# Reshaping a minibinder against YhbH

The surface this binder covers is a stretch of β-sheet, bordered by loops and a helix, where exposed aromatic and aliphatic side chains lie among charged ones. It belongs to YhbH, a ribosome hibernation protein from Flavobacteriaceae. The 94-residue minibinder meets it mainly through helices 2 and 4 and the loop after helix 2.

Target sequence: MQIIYEYHDVSASSSLEAIAKDKLESLQKKFNFVHRADVFFKVQNRTDDKEQICDIRLSLPGPRIFASTHAETFEAAIAETIRDLEIQLNKTKDKMGAR

Starting binder: SAREAREEALARALEAALRRYRRMRENGASAEAMSDIYWELRMRSLKLVSTDSPDILRRIIAVLEEVVAQPDVPDGARHTFRKRLAFFQRRLAQ

Structure prediction before any mutation:
């Protein structure tokens, strides 16, 4: 699976990429029709209220799907975003099987 | 200010994307095209996540409320837009 990372107001981080890659590769094992992920990391940089944001768009046959999470940590944002995508992928897989 | 001008331009771009979304819905655009405009709306709202302007917050909220209200939005996209809407609503209430 091809994975593209973008950082917005965030320094690039190999540890964040490793966490995301591990979860995305596990997801692709269950849903082998996913061929690309675009991963976006952003921080809301306000004086006293910083949130970590992870957005992921998955490319697959048919319409692309996406999810987005604001969380206290990037690890939590990634995990919730992946969970939301898994729910959507289960529905996509059911439609493919039902024909 | 330069910041204010930048945020105004971004808010106008978000509102322009909403107008394109309306036309695409009205014209029966494909599911693939609709997915692309949902992504664009979401990304354009993300560019404004740090705004301190109540005017801009209200405009973002109006865009997101319109999208979330449409019956034809796929459940996953609706869920994602609802989370982003709640974030901006919380910001406005502060």
């Amino acid at each position: 699976m091809q994975i593209i990372y973008e950082y917005h107001d965030v320094s690039a981080s190999s540890s964040l990429e490793a966490i995301a890659k591990d979860k995305l590769e596990s997801l692709q094992k269950k849903f082998n029709f996913v061929h690309r992920a675009d991963v976006f990391f952003k921080v809301q940089n306000r004086t006293d209220d910083k949130e970590q944001i992870c957005d992921i768009r998955l490319s697959l046959p048919g319409p692309r799907i996406f999810a987005s999470t604001h969380a206290e940590t990037f690890e939590a944002a990634i995990a919730e975003t992946i969970r939301d995508l898994e729910i959507q992928l289960n529905k996509t897989k059911d439609k493919m099987g039902a024909r | 200010s330069a910041r204010e001008a930048r945020e105004e331009a971004l808010a106008r771009a978000l509102e322009a994307a909403l107008r394109r979304y309306r036309r695409m819905r009205e014209n029966g655009a494909s599911a693939e095209a609709m997915s692309d405009i949902y992504w664009e709306l979401r990304m354009r709202s993300l560019k404004l996540v740090s705004t301190d302007s109540p005017d801009i917050l209200r405009r973002i909220i109006a865009v997101l409320e319109e999208v979330v209200a449409q019956p034809d939005v796929p459940d996953g996209a609706r869920h994602t837009f609802r989370k982003r809407l709640a974030f901006f609503q919380r910001r406005l209430a502060q």

All structures and binding effects here are computed predictions; none has been measured. Each variant is made from, and compared with, the best design so far, called the current lead. Replacements are always in the binder.

## Leu46→Gly

Problem: Leu46, in helix 2, rests against target Lys42 and Ile53. What happens when glycine replaces it?

Solution: The variant scores far below the starting design. Gly46 only grazes Lys42, and the cost probably reflects both lost packing and glycine's tendency to loosen a helix.

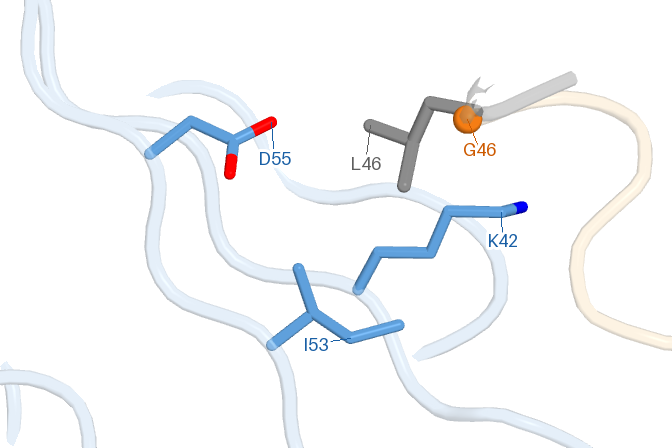
Leu46→Gly, with the old side chain in gray, the new residue in orange, and target Lys42, Ile53 and Asp55 in blue. Here and below, any dashes link polar atoms that lie close in one sampled model; the description keeps to bonds found in a majority of the models.

## Ala31→Thr and His79→Glu

Problem: Ala31 in helix 2 brushes target Pro63, and His79 in helix 4 brushes target Asp84. How do threonine and glutamate fare there?

Solution: By the score, the pair is far inferior, and the binder cannot be placed reliably. Threonine may crowd Pro63 or glutamate may repel Asp84, but their effects cannot be separated.

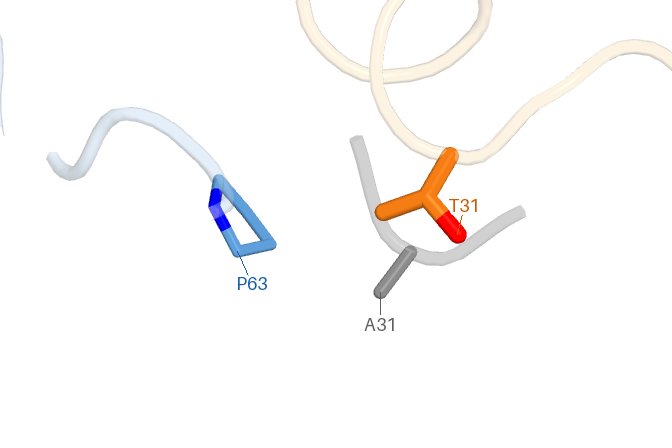
Ala31→Thr beside target Pro63.

## Glu32→Trp and Asp52→Trp

Problem: Glu32 in helix 2 lies against target Gly62 and Pro63, while loop residue Asp52 forms a salt bridge with target Arg46. What if both become tryptophan?

Solution: This variant scores far below the current lead, with no dependable bound structure. Tryptophan cannot make the salt bridge, and either bulky ring may be hard to accommodate.

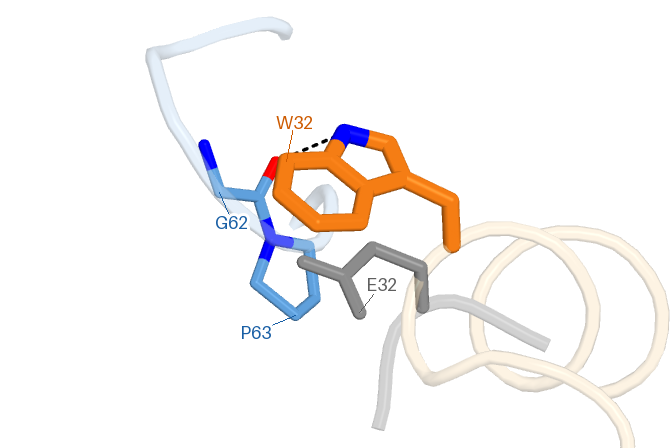
Glu32→Trp beside target Gly62 and Pro63.

## His79→Tyr and Phe81→Val

Problem: In helix 4, His79 lightly touches target Asp84, as Phe81 does target Phe66. What comes of replacing them with tyrosine and valine?

Solution: The result is far inferior by the score, and its placement is uncertain. Such faint contacts explain little, though shrinking Phe81 might disturb the binder's own packing.

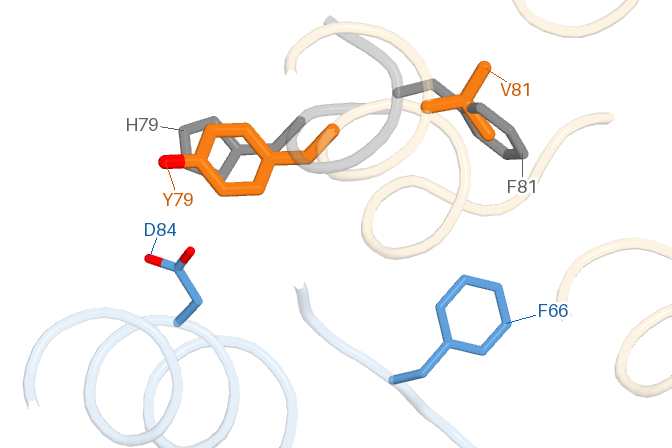
His79→Tyr and Phe81→Val with target Phe66 and Asp84.

## Trp39→Tyr

Problem: Trp39 in helix 2 spans target Phe40, Arg57 and Phe66. How does tyrosine compare?

Solution: It scores below the current lead. Tyr39 keeps Arg57 and Phe66 but loses Phe40, and binder Arg84 loses its salt bridge to target Asp55. The smaller ring seems to cover this patch less well.

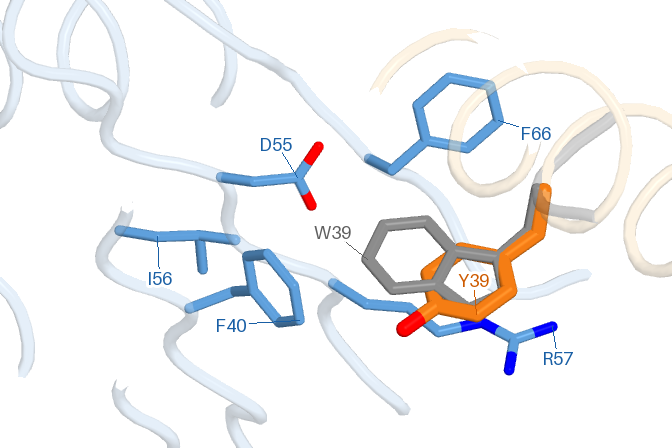
Trp39→Tyr among target Phe40, Asp55, Ile56, Arg57 and Phe66.

## Leu10→Asp

Problem: Leu10, in helix 1, has no lasting contact with the target. What does aspartate do here?

Solution: The variant scores above the starting design and becomes the current lead, so Asp10 is carried forward. It also stays clear of the target, so its contacts do not explain the gain. An effect on the binder's fold or charge is possible.

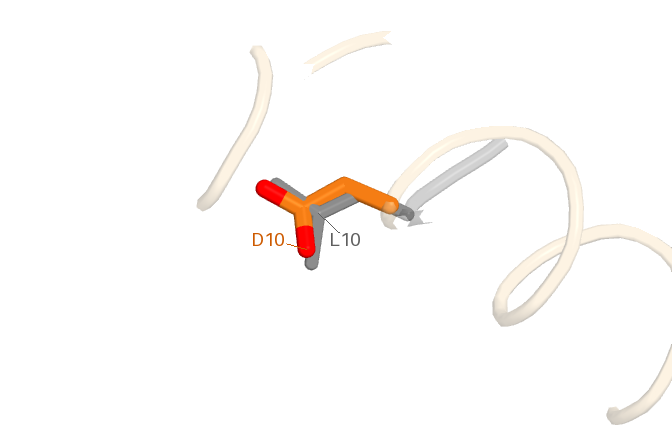
Leu10→Asp, with no target residue near enough to draw.

## Ala31→Val

Problem: In the current lead, Ala31 of helix 2 sits against target Pro63. What if it becomes valine?

Solution: Valine is far inferior by the score. It still meets Pro63, but binder Glu32, Ser35 and Phe81 lose their packing against target Gly62, Pro63 and Phe66, respectively. A β-branched side chain may be too wide here, which would also fit the earlier threonine variant.

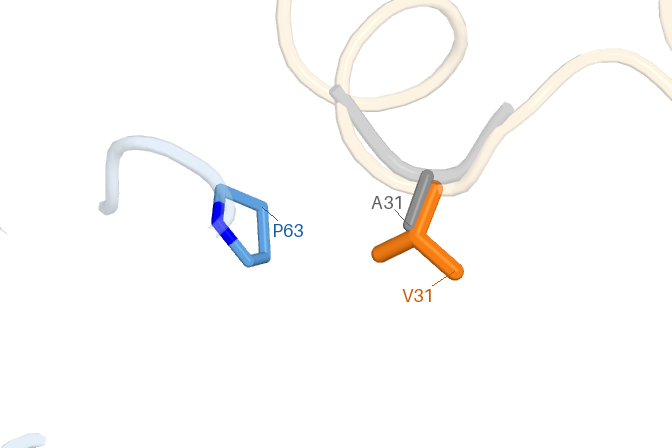
Ala31→Val beside target Pro63.

## Trp39→Ser and Phe87→Lys

Problem: Trp39 now covers target Phe40, Asp55, Ile56, Arg57 and Phe66, while Phe87 in helix 4 touches target Gln44 and His70. How do serine and lysine compare?

Solution: The variant scores about level with the current lead and is not kept. Ser39 hydrogen-bonds to Arg57, and Lys87 retains His70 while forming a salt bridge with target Glu51. Other contacts shift: binder Leu46 gains target Asp55, while binder Lys83 loses target Thr69 and Glu80. New polar bonds may offset the lost aromatic packing, though neither replacement is tested alone.

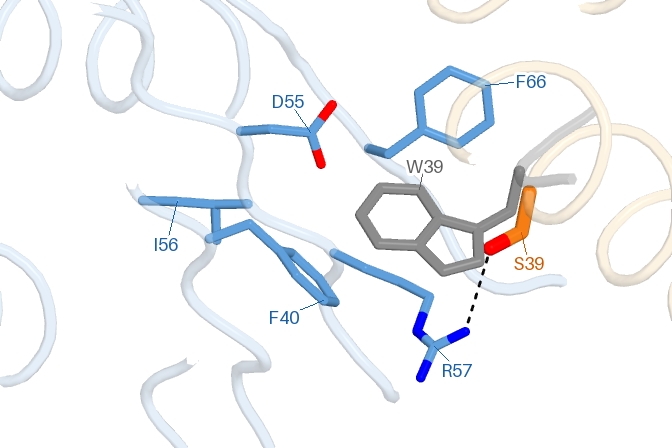
Trp39→Ser among target Phe40, Asp55, Ile56, Arg57 and Phe66.

## Val49→His

Problem: Loop residue Val49 nestles among target Lys42, Gln44 and Ile53. What does histidine change?

Solution: It scores far below the current lead. His49 gains a hydrogen bond to target His70 but leaves Gln44, and binder Ser50 loses its bond to the backbone of target Asn45. The larger ring probably displaces the loop.

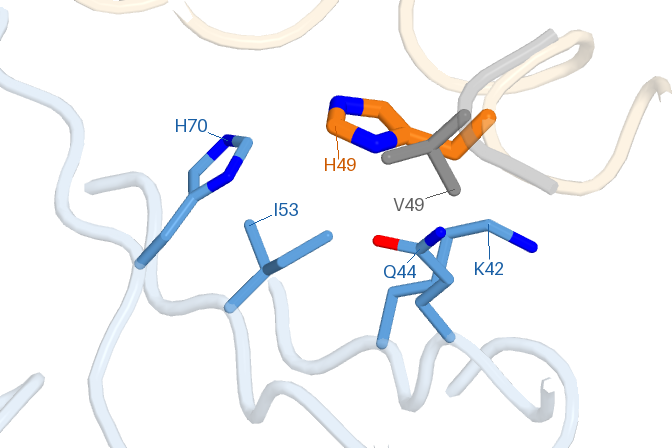
Val49→His with target Lys42, Gln44, Ile53 and His70.

## Ala77→Tyr and Lys83→His

Problem: In helix 4, Ala77 touches target Phe66. Lys83 hydrogen-bonds to target Thr69 and the Ser68 backbone, and pairs with target Glu80 and Asp84. What if they become tyrosine and histidine?

Solution: The pair is far inferior by the score and yields no trustworthy bound arrangement. Histidine, shorter and mostly neutral, is unlikely to sustain lysine's network, and tyrosine may crowd Phe66.

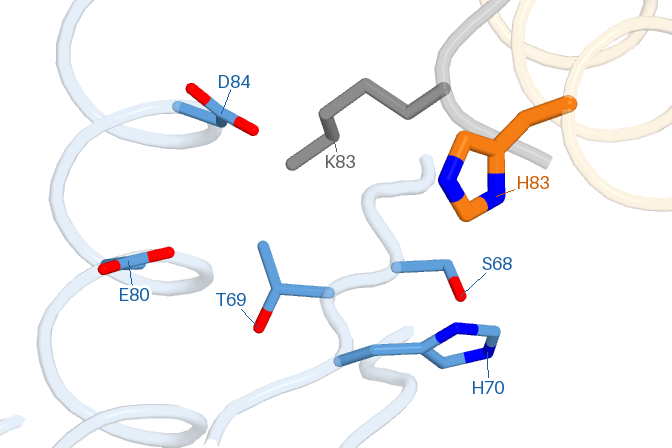
Lys83→His with target Ser68, Thr69, His70, Glu80 and Asp84.

## Glu32→Val and Trp39→Val

Problem: Glu32 meets target Gly62 and Pro63, and Trp39 covers the sheet around target Arg57. How does valine fare at both positions?

Solution: The variant scores far below the current lead, and its position on the target is unresolved. Two β-branched residues may strain helix 2, and valine offers neither tryptophan's breadth nor serine's hydrogen bond.

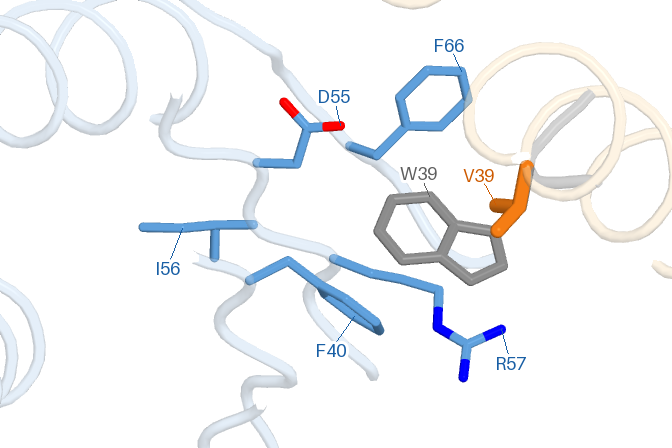
Trp39→Val, laid onto the earlier design's pose, with target Phe40, Asp55, Ile56, Arg57 and Phe66.

## Arg91→Asp

Problem: Arg91 in helix 4 lies against target Arg46, although both are positive. What does reversing its charge do?

Solution: By the score, aspartate is far inferior. Asp91 forms a salt bridge with Arg46 and a hydrogen bond with target Gln44, but it sits near the negative target Asp49, and binder Asp52 loses its own bridge to Arg46. The replacement appears to trade one bridge for another while introducing a new repulsion.

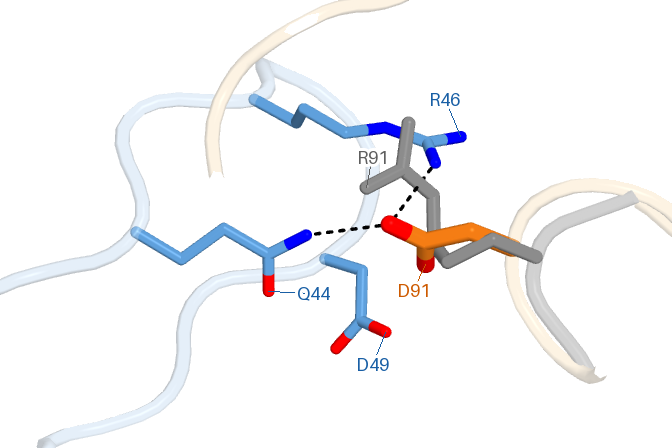
Arg91→Asp with target Gln44, Arg46 and Asp49.

## Glu32→Leu and Gln94→Met

Problem: Glu32 rests on target Gly62 and Pro63, and the terminal Gln94 skims target Arg46 and Asp49. What do leucine and methionine bring?

Solution: Together they score below the current lead. Leu32 only grazes target Gly62, Pro63 and Arg64, and Met94 makes no persistent contact. Binder Ser35 gains packing against Arg64, apparently too little to compensate.

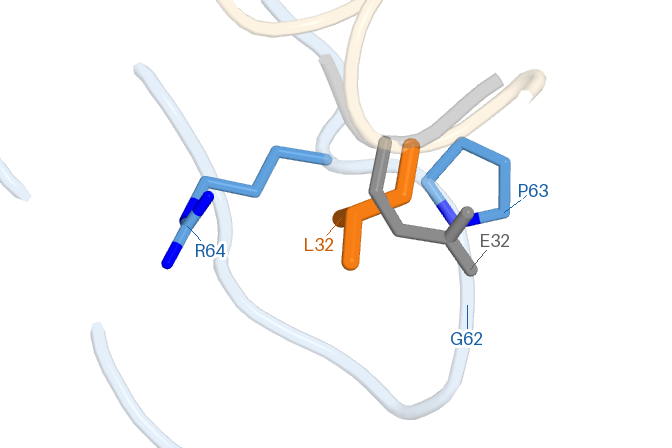
Glu32→Leu beside target Gly62, Pro63 and Arg64.

## Val49→Thr and Thr80→Val

Problem: Val49 contacts target Lys42, Gln44 and Ile53, while Thr80 in helix 4 lies along target Phe66, Ala67 and Ser68. What if they swap side chains?

Solution: The swap is inferior by the score. Thr49 exchanges its packing for a hydrogen bond to Lys42. Val80 keeps its neighbors, but binder Phe81 loses Phe66 and binder Lys83 loses its bond to target Thr69. Either replacement could be responsible.

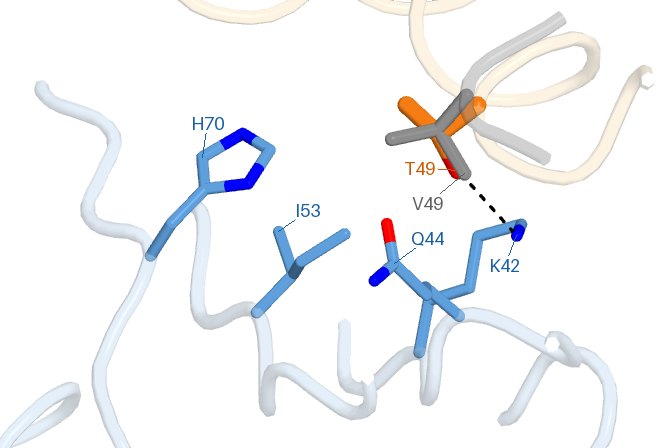
Val49→Thr with target Lys42, Gln44, Ile53 and His70.

## Leu46→Tyr

Problem: Leu46 leans on target Lys42 and Ile53. How does an aromatic ring fare there?

Solution: Tyrosine scores below the current lead. It keeps both partners, but binder Trp39 loses touch with target Ile56. Taken with the glycine variant, this suggests a site sized for leucine.

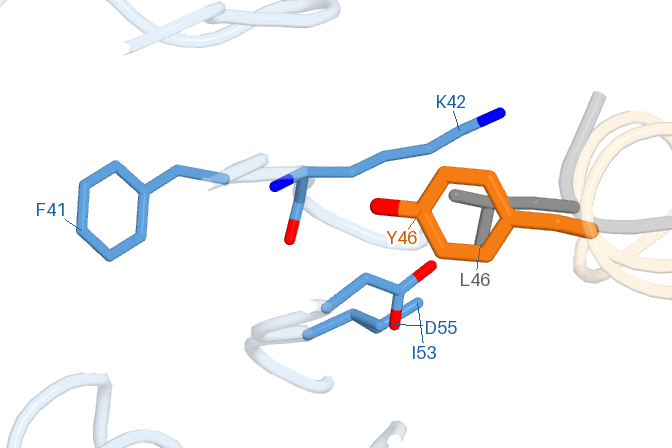
Leu46→Tyr with target Phe41, Lys42, Ile53 and Asp55.

## Arg42→Met and Gln70→Asp

Problem: Arg42 in helix 2 touches target Phe66 and forms a salt bridge with target Asp55. Loop residue Gln70 has no regular target partner. What happens with methionine and aspartate, respectively?

Solution: The variant is far superior by the score and becomes the current lead, carrying both replacements forward. Met42 keeps Phe66 and gives up the bridge, while Asp70 stays off the interface. Binder Met43 now reaches Asp55, and binder His79 and Thr80 gain hydrogen bonds to target Asp84 and the Phe66 backbone, respectively. A flexible, uncharged side chain may let both helices settle better, but Asp70 could also contribute.

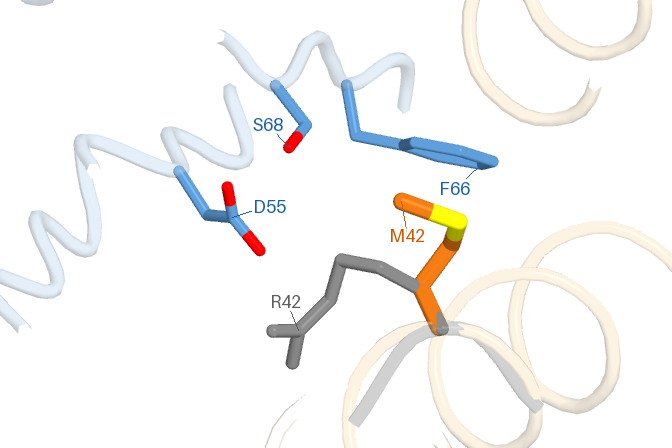
Arg42→Met with target Asp55, Phe66 and Ser68.

## Gln94→Arg

Problem: Gln94, the binder's last residue, makes glancing contact with target Arg46 and Asp49. What does arginine do?

Solution: It scores about the same as the current lead and is not kept. Arg94 forms a salt bridge with Asp49, but an exposed pair at a chain end probably adds little.

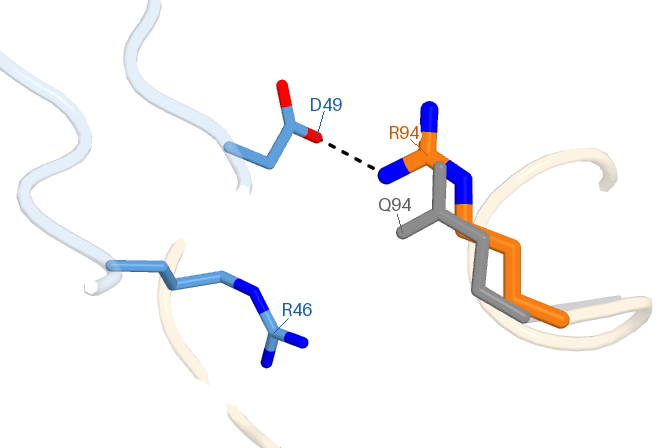
Gln94→Arg near target Arg46 and Asp49.

## Trp39→Glu

Problem: Trp39 still spans target Phe40, Asp55, Ile56, Arg57 and Phe66. How does a negative side chain compare?

Solution: Glutamate scores far below the current lead. It keeps Phe66 and forms salt bridges with target Arg57 and Arg64, but covers less of the sheet. Binder Leu46 gains a backbone hydrogen bond to target Lys42, while binder Met43 and Ser50 lose target Asp55 and Asn45, respectively. The new bonds seem not to repay these losses.

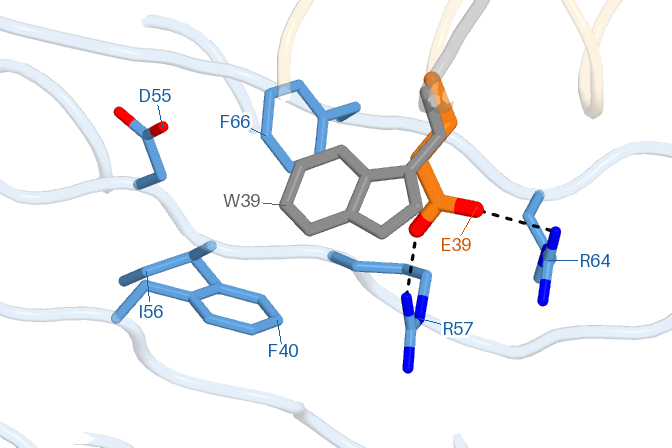
Trp39→Glu among target Phe40, Asp55, Ile56, Arg57, Arg64 and Phe66.

## What this target wants from a binder

The best design carries Leu10→Asp, Arg42→Met and Gln70→Asp. It scores far above the start, and its interface is predicted with confidence.

Final binder: SAREAREEADARALEAALRRYRRMRENGASAEAMSDIYWELMMRSLKLVSTDSPDILRRIIAVLEEVVADPDVPDGARHTFRKRLAFFQRRLAQ

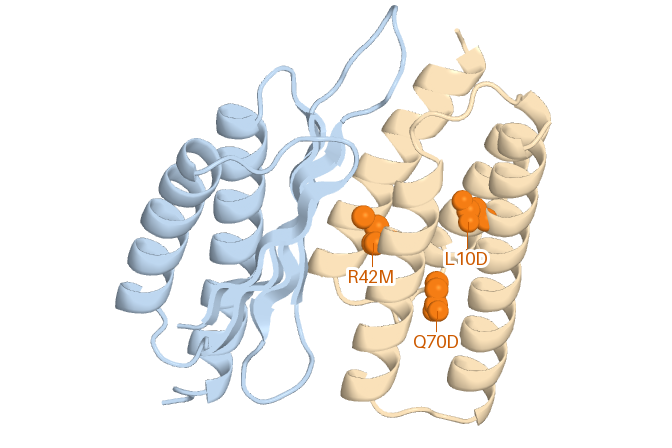
The final complex, with the target in pale blue, the binder in pale orange and the side chains that differ from the start as orange spheres.

The predictions favor a nonpolar stripe along helix 2 and the following loop. Binder Trp39, Met42 and Met43 cover the region around target Phe40 and Phe66, while medium-sized aliphatic side chains at binder positions 46 and 49 fit target Lys42 and Ile53. Tryptophan is preferred at 39, although serine matches it when accompanied by Lys87. Beside target Pro63, the binder does best with a small alanine at 31.

Polar contacts surround this stripe in the favored design. Binder Lys83 pairs with target Glu80 and Asp84, binder Arg84 with target Asp55, and binder Asp52 with target Arg46, though no variant isolates their worth. Both improved variants also add an aspartate away from the interface, for a benefit that remains unexplained at 10 and unproven at 70.

The predictions disfavor β-branching at binder position 31, glycine or tyrosine at 46, histidine at 49 and, in the pairs tried, hydrophobic replacements for Glu32. They also argue against adding a salt bridge at the expense of established contacts, as Glu39 and Asp91 do.